Substitutions in a nanobody designed against a MarR family regulator

The target is a MarR family transcriptional regulator from Rhodovulum sulfidophilum: MTGGQLEAFARSDLAAAVLMERIVRGAYDTRNSSEIQPLQWSILRYLDGFAEDRCTLTLITSFLGLTHAPVSRAVRTMRDRGLVRQRSHPRDARSAIISLTEAGRSALELDPIRKIALLLGTLPDADRSAIKRALRSIAIELAS

The starting nanobody, numbered sequentially along its chain, is: EVQLVESGGGLVQAGGSLRLSCVASGITISNDLLAWYRQPPGNERDWVATIYKDRTGYADSVKGRFTVSRDNAKNTLYLQMNSLEPEDTATYYCWDFDNRIWGQGTLVTVSS

A model of the two together, with the target as the first chain:
Amino acid sequence: MTGGQLEAFARSDLAAAVLMERIVRGAYDTRNSSEIQPLQWSILRYLDGFAEDRCTLTLITSFLGLTHAPVSRAVRTMRDRGLVRQRSHPRDARSAIISLTEAGRSALELDPIRKIALLLGTLPDADRSAIKRALRSIAIELAS
Amino acid sequence: EVQLVESGGGLVQAGGSLRLSCVASGITISNDLLAWYRQPPGNERDWVATIYKDRTGYADSVKGRFTVSRDNAKNTLYLQMNSLEPEDTATYYCWDFDNRIWGQGTLVTVSS
Repeated sequence: MTGGQLEAFARSDLAAAVLMERIVRGAYDTRNSSEIQPLQWSILRYLDGFAEDRCTLTLITSFLGLTHAPVSRAVRTMRDRGLVRQRSHPRDARSAIISLTEAGRSALELDPIRKIALLLGTLPDADRSAIKRALRSIAIELAS
Repeated sequence: EVQLVESGGGLVQAGGSLRLSCVASGITISNDLLAWYRQPPGNERDWVATIYKDRTGYADSVKGRFTVSRDNAKNTLYLQMNSLEPEDTATYYCWDFDNRIWGQGTLVTVSS
């Protein structure tokens, strides 16, 4: 009975989880210096993926699962660097709509997480399907 | 300096074939993660194919028709495009992920 708790996971499963962490961190630890930080990449991806009227600071914050302050600071830095622009919400002057500039769209072409996506595309079809299915299953469970 | 130059584009009838080349200068691409992208008129760039070492991967829309390869002696990336369809019409770009550079593009037009 208590042996089951001592065997909460196989050593190879722990190693796979550690590899997942290293893969993601390694994508952002590029050899070439980048002025764009991981949170800023997440914001760029959001702005590219959602309709402009859903691109408010509140919705970005909620989607990313973060608090307001770090996201607000990141947006301000990105605006100062010309990657995004901000305008008043047409129906709520306290709200702002954030959108990509041309420079922001161009920067997104170099998004480091795309390296992982490209490498996934080179796996045998069976492995590609299996890893996508497994990651989706785990992601759904962690989100509950 | 450092650049990638695509060539081999042109006008071809549906069902035809083309081979695109991407010649690298100022860098060696033999161990790099390389990809082909295409940009249809008025649209964004779409991923087409990737090569990394001896592994290749393809978008569903081109799988079975396109083949990516690399000749390390010539420092060149290739895309063999067979059974071309009008929806393959685009400007094709090669990309070296490790060096973060794009080529200038080569236009492929497939007529009905």

Nothing here is measured in a laboratory: the structures are computed, and each effect is judged by how a prediction model scores the interface.

What happens with tyrosine in place of the binder's Gly57, a CDR2 residue that grazes target Gly121 and Thr122? The substitution is predicted to destabilize the complex severely. The model finds no reliable way to dock the variant. Glycine has no side chain, so an aromatic ring probably needs more room than this spot offers.

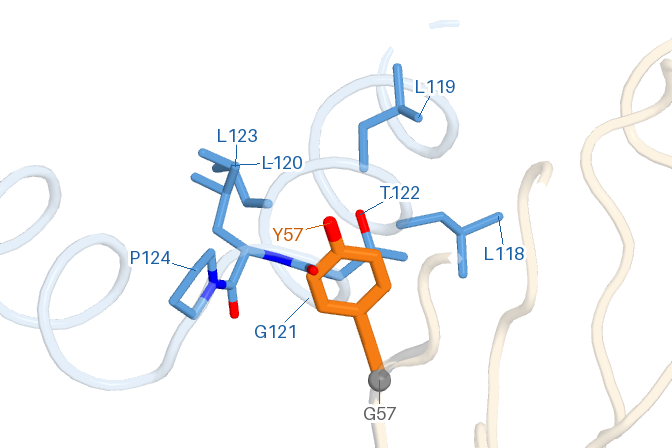
Tyrosine in place of Gly57, laid onto the parent's pose near target Gly121 and Thr122, with the old residue gray, the new one orange and the target blue. Throughout, dashed lines are the polar contacts of just the one model drawn; a bond that most other predictions lack is treated as absent in the text.

How does alanine fare in place of Arg100, which rests against target Leu110 from CDR3 and hydrogen bonds to its backbone? Predicted affinity is about the same, and the parent sequence stays. Alanine only brushes Leu110, suggesting that the arginine's contacts contribute little.

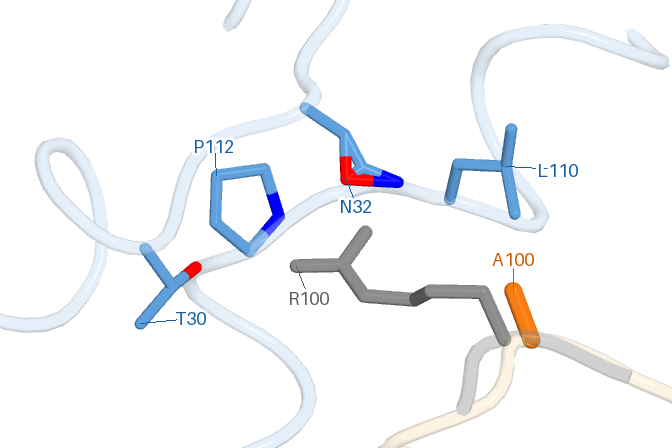
Alanine in place of Arg100, with target Thr30, Asn32, Leu110 and Pro112.

Does aspartate in place of the binder's Ser30, a CDR1 residue with no lasting target contact, make a difference? By the score, it is essentially level with the parent sequence. Aspartate finds no partner either, which probably explains why the charge is tolerated. Binder Phe97 and Arg100 lose their packing against target Arg114 and Leu110, respectively, at no evident cost.

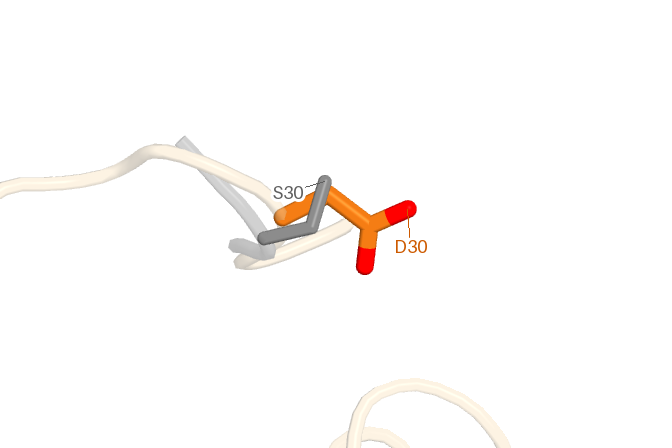
Aspartate in place of Ser30, with no target residue near enough to draw.

What about glutamate in place of Gly57, the binder residue skimming target Gly121 and Thr122? This is computed to be highly unfavorable. Again, no dependable pose emerges. Tyrosine and glutamate differ greatly in chemistry, so added bulk is the likelier shared problem, although the backbone may also need glycine's flexibility.

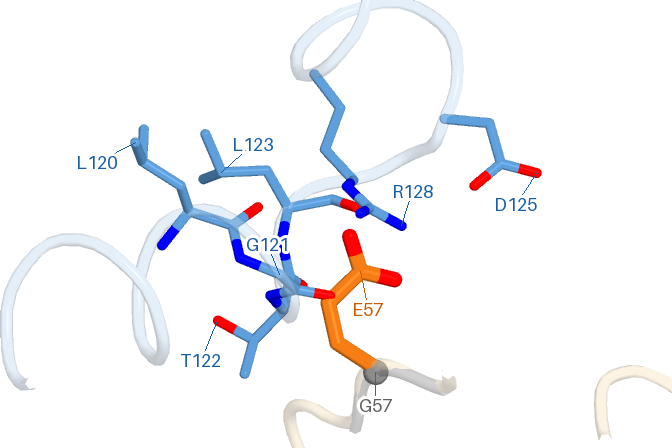
Glutamate in place of Gly57, laid onto the parent's pose near target Gly121, Thr122, Asp125 and Arg128.

What follows from phenylalanine in place of Tyr58, a CDR2 residue in faint contact with target Gly121 and Arg128? Predicted binding hardly changes. Phenylalanine keeps the same light contacts, so the tyrosine hydroxyl appears dispensable.

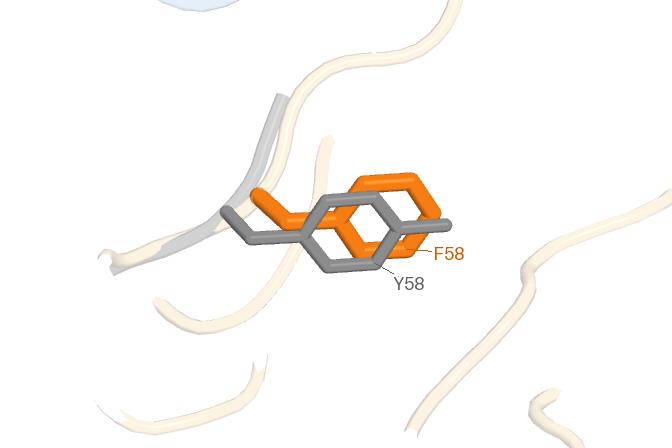
Phenylalanine in place of Tyr58, with no target residue near enough to draw.

How does the design respond to serine in place of Phe97, whose ring sits in CDR3 against target Pro112, Arg114 and Lys115? The substitution is predicted to improve binding greatly, and this variant becomes the parent sequence. Serine itself only grazes Lys115 and Leu118, and binder Arg100 loosens its contact with Leu110. However, binder Ala35 now meets Leu118, while framework Tyr37 lies against Arg114 and hydrogen bonds to it. The ring was probably holding these neighbors away from the target helix. A residue can touch the target extensively and still obstruct a closer fit.

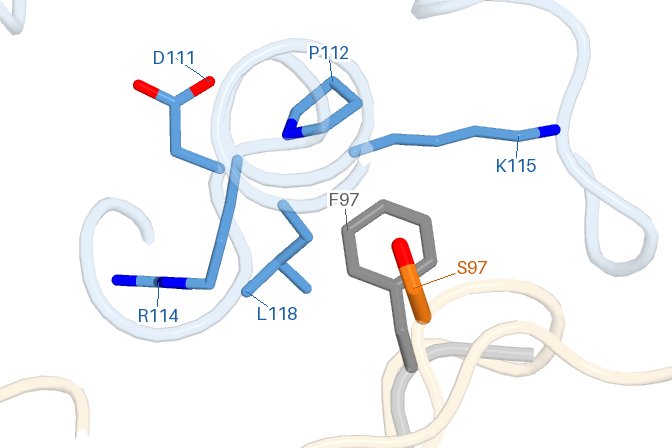
Serine in place of Phe97, with target Pro112, Arg114, Lys115 and Leu118.

What does serine do in place of Arg100, which in the new parent sequence contacts target Thr30 and Pro112 and hydrogen bonds to the Leu110 backbone? The effect is computed to be neutral, so arginine stays. Serine lightly touches target Thr30, Asn32 and Leu110, and binder Asp98 settles against Arg31. As with alanine, a long, charged side chain seems unnecessary here.

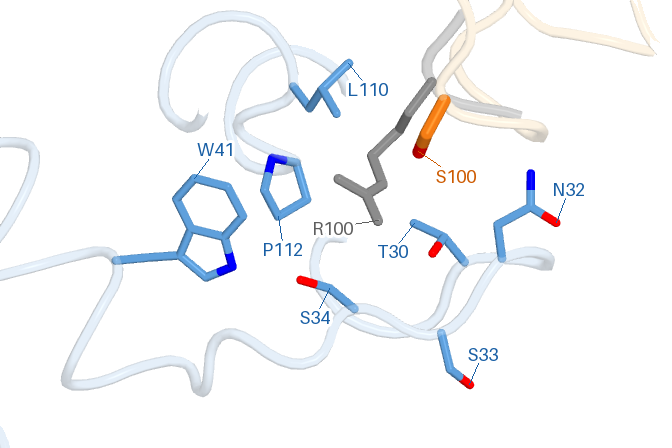
Serine in place of Arg100, with target Thr30, Asn32, Leu110 and Pro112.

What is the effect of phenylalanine in place of Leu33, which nestles against target Leu118 and Leu119 from CDR1? Predicted affinity is far lower. The model cannot place this variant with confidence. Both side chains are hydrophobic, so shape is the likely issue: a larger, rigid ring may not fit where the branched leucine does.

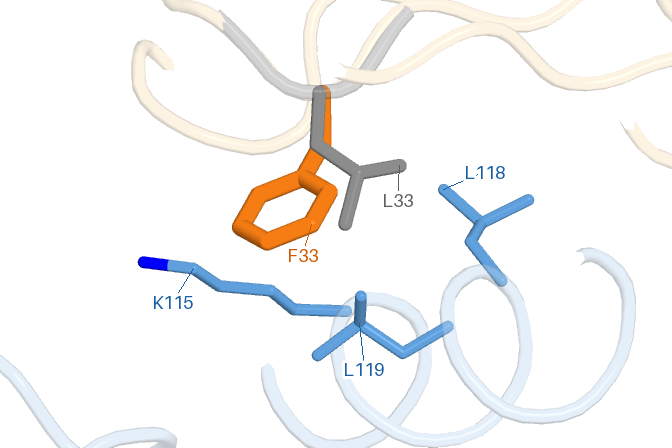
Phenylalanine in place of Leu33, with target Lys115, Leu118 and Leu119.

Does glutamine in place of the binder's Asp32, which forms a salt bridge from CDR1 to target Arg31, alter the prediction? The score is much the same, and the substitution is not kept. Glutamine makes no persistent contact. Elsewhere, binder Arg100 gains a salt bridge to target Glu35, while binder Glu44 approaches the similarly charged target Asp48. The original bridge may be worth little, or these shifts may offset its loss.

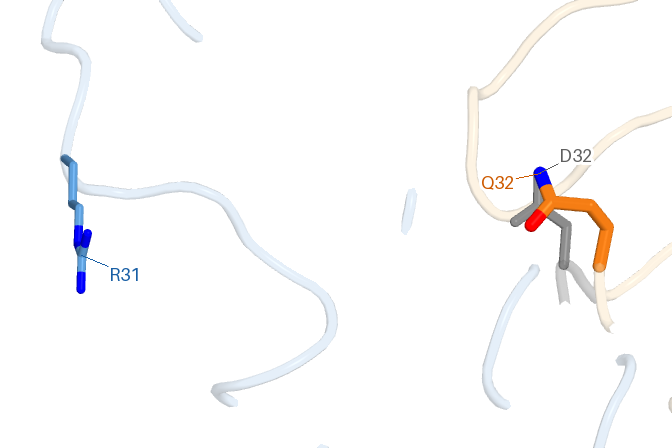
Glutamine in place of Asp32, with target Arg31.

What comes of serine in place of Asn99, a CDR3 residue that brushes target Arg31 and Asn32? The predicted stability of the complex is little changed, and the parent sequence stands. Serine hydrogen bonds to Arg31, its backbone bonds to Asn32, and binder Ser97 closes up against Lys115. These gains bring no clear benefit, perhaps because exposed polar groups bond to water about as readily.

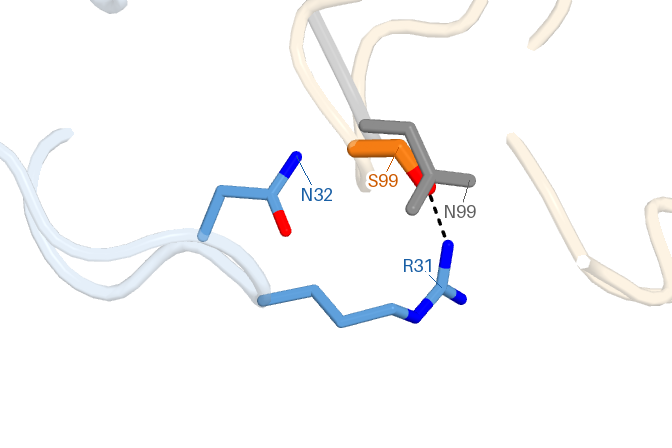
Serine in place of Asn99, with target Arg31 and Asn32.

How does glutamate compare in place of Asp98, a CDR3 residue with a salt bridge to target Lys115 and a backbone-to-backbone hydrogen bond with Arg31? It is predicted to stabilize the complex and is carried forward, alongside Ser97, in the new parent sequence. Glutamate preserves both interactions and also lies against Arg31. Binder Ser97 moves against Lys115, and Arg100 gains a hydrogen bond to target Thr30. The extra methylene plausibly lets the residue reach the lysine while fitting more closely to the target loop.

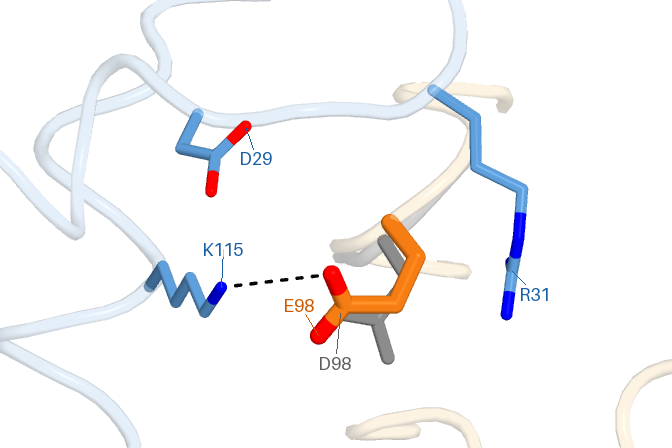
Glutamate in place of Asp98, with target Asp29, Arg31 and Lys115.

What happens with asparagine in place of Glu98, which pairs with target Lys115, lies along Arg31 and bonds to its backbone? This variant is inferior by the score, so glutamate remains. Asparagine still rests against Arg31 but loses the salt bridge and the backbone bond. Binder Arg100 also loses its bond to target Thr30, though Leu33 gains contact with Lys115. Being both shorter and uncharged, asparagine probably cannot link the lysine and the loop as glutamate does.

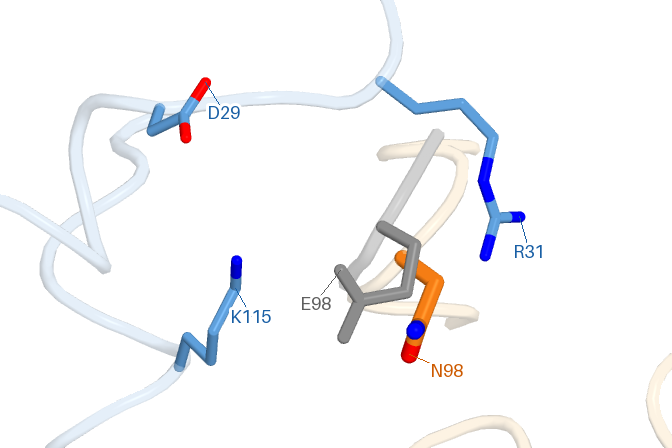
Asparagine in place of Glu98, with target Asp29, Arg31 and Lys115.

What does tyrosine bring in place of Arg55, a CDR2 residue that leans on target Thr122 and hydrogen bonds to it? It is predicted to impair binding heavily. The ring still touches Thr122, but the hydrogen bond disappears, and binder Tyr37 loses both its bond and its packing with Arg114. That distant loss suggests a shift of the whole binder, which the flexible arginine may help to position.

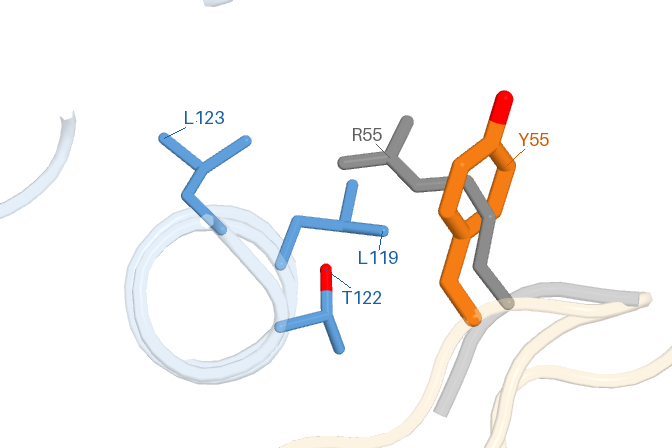
Tyrosine in place of Arg55, with target Leu119, Thr122 and Leu123.

With Ser97 and Glu98 present, how does tyrosine fare in place of Gly57, which still skims target Gly121 and Thr122? As in the opening round, it is computed to be very unfavorable. No trustworthy pose is found, so the CDR3 changes do not appear to relieve the crowding here.

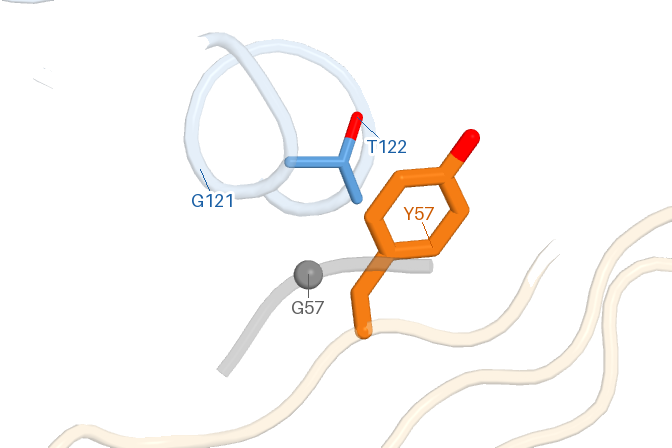
Tyrosine in place of Gly57, with target Gly121 and Thr122.

And what of asparagine in place of Gly57, at that same light contact with target Gly121 and Thr122? Predicted affinity is lower, though the drop is smaller than with tyrosine or glutamate. Asparagine presses against Gly121 and hydrogen bonds to its backbone, and binder Arg55 gains a bond to the Thr122 backbone. Yet binder Tyr37 and Thr50 lose their packing with Leu118, and Trp47 loses its packing with Gly121. Even this modest side chain seems to wedge the surfaces apart, costing more than the new bonds return.

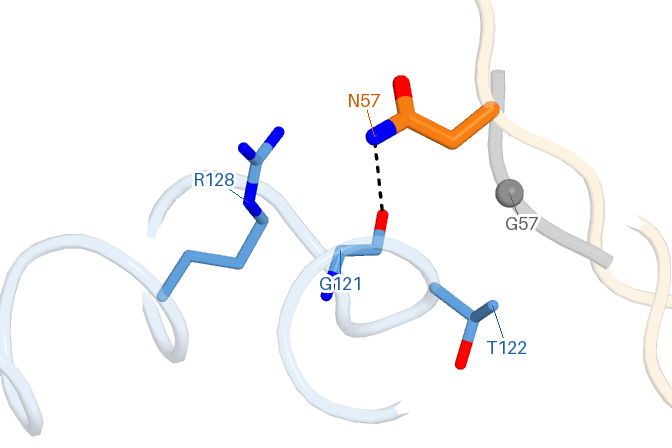
Asparagine in place of Gly57, with target Gly121, Thr122 and Arg128.

The best design overall has serine in place of Phe97 and glutamate in place of Asp98. It is far superior to the start by the score, although its predicted interface is only moderately confident.

Its sequence is: EVQLVESGGGLVQAGGSLRLSCVASGITISNDLLAWYRQPPGNERDWVATIYKDRTGYADSVKGRFTVSRDNAKNTLYLQMNSLEPEDTATYYCWDSENRIWGQGTLVTVSS

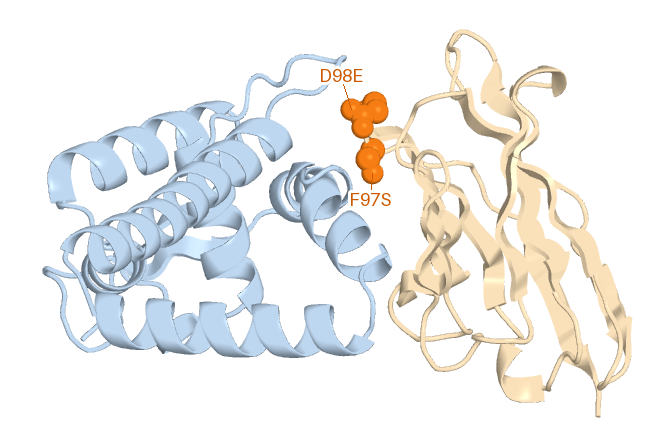
The whole final complex, with the target pale blue, the binder pale orange and the side chains of Ser97 and Glu98 as orange spheres.

The predictions favor a binder that lies close against the target helix from Arg114 to Thr122. Binder Leu33, Ala35, Tyr37, Trp47, Thr50 and Tyr52 cover the hydrophobic patch at Leu118 and Leu119, while Tyr37, Trp95 and Trp102 surround Arg114. Of these binder residues, only Leu33 is varied, so the roles of the rest are inferred from the model. The favored choices are leucine at 33, arginine at 55 to bond with Thr122, glycine at 57 opposite Gly121, a small serine at 97, and glutamate at 98 to pair with Lys115 while resting on Arg31. Binder positions 30, 32, 58, 99 and 100 tolerate the substitutions tried. The predictions argue against aromatic rings at 33, 55 and 97, an added side chain at 57, a short neutral amide at 98, and new hydrogen bonds gained at the expense of packing around Leu118.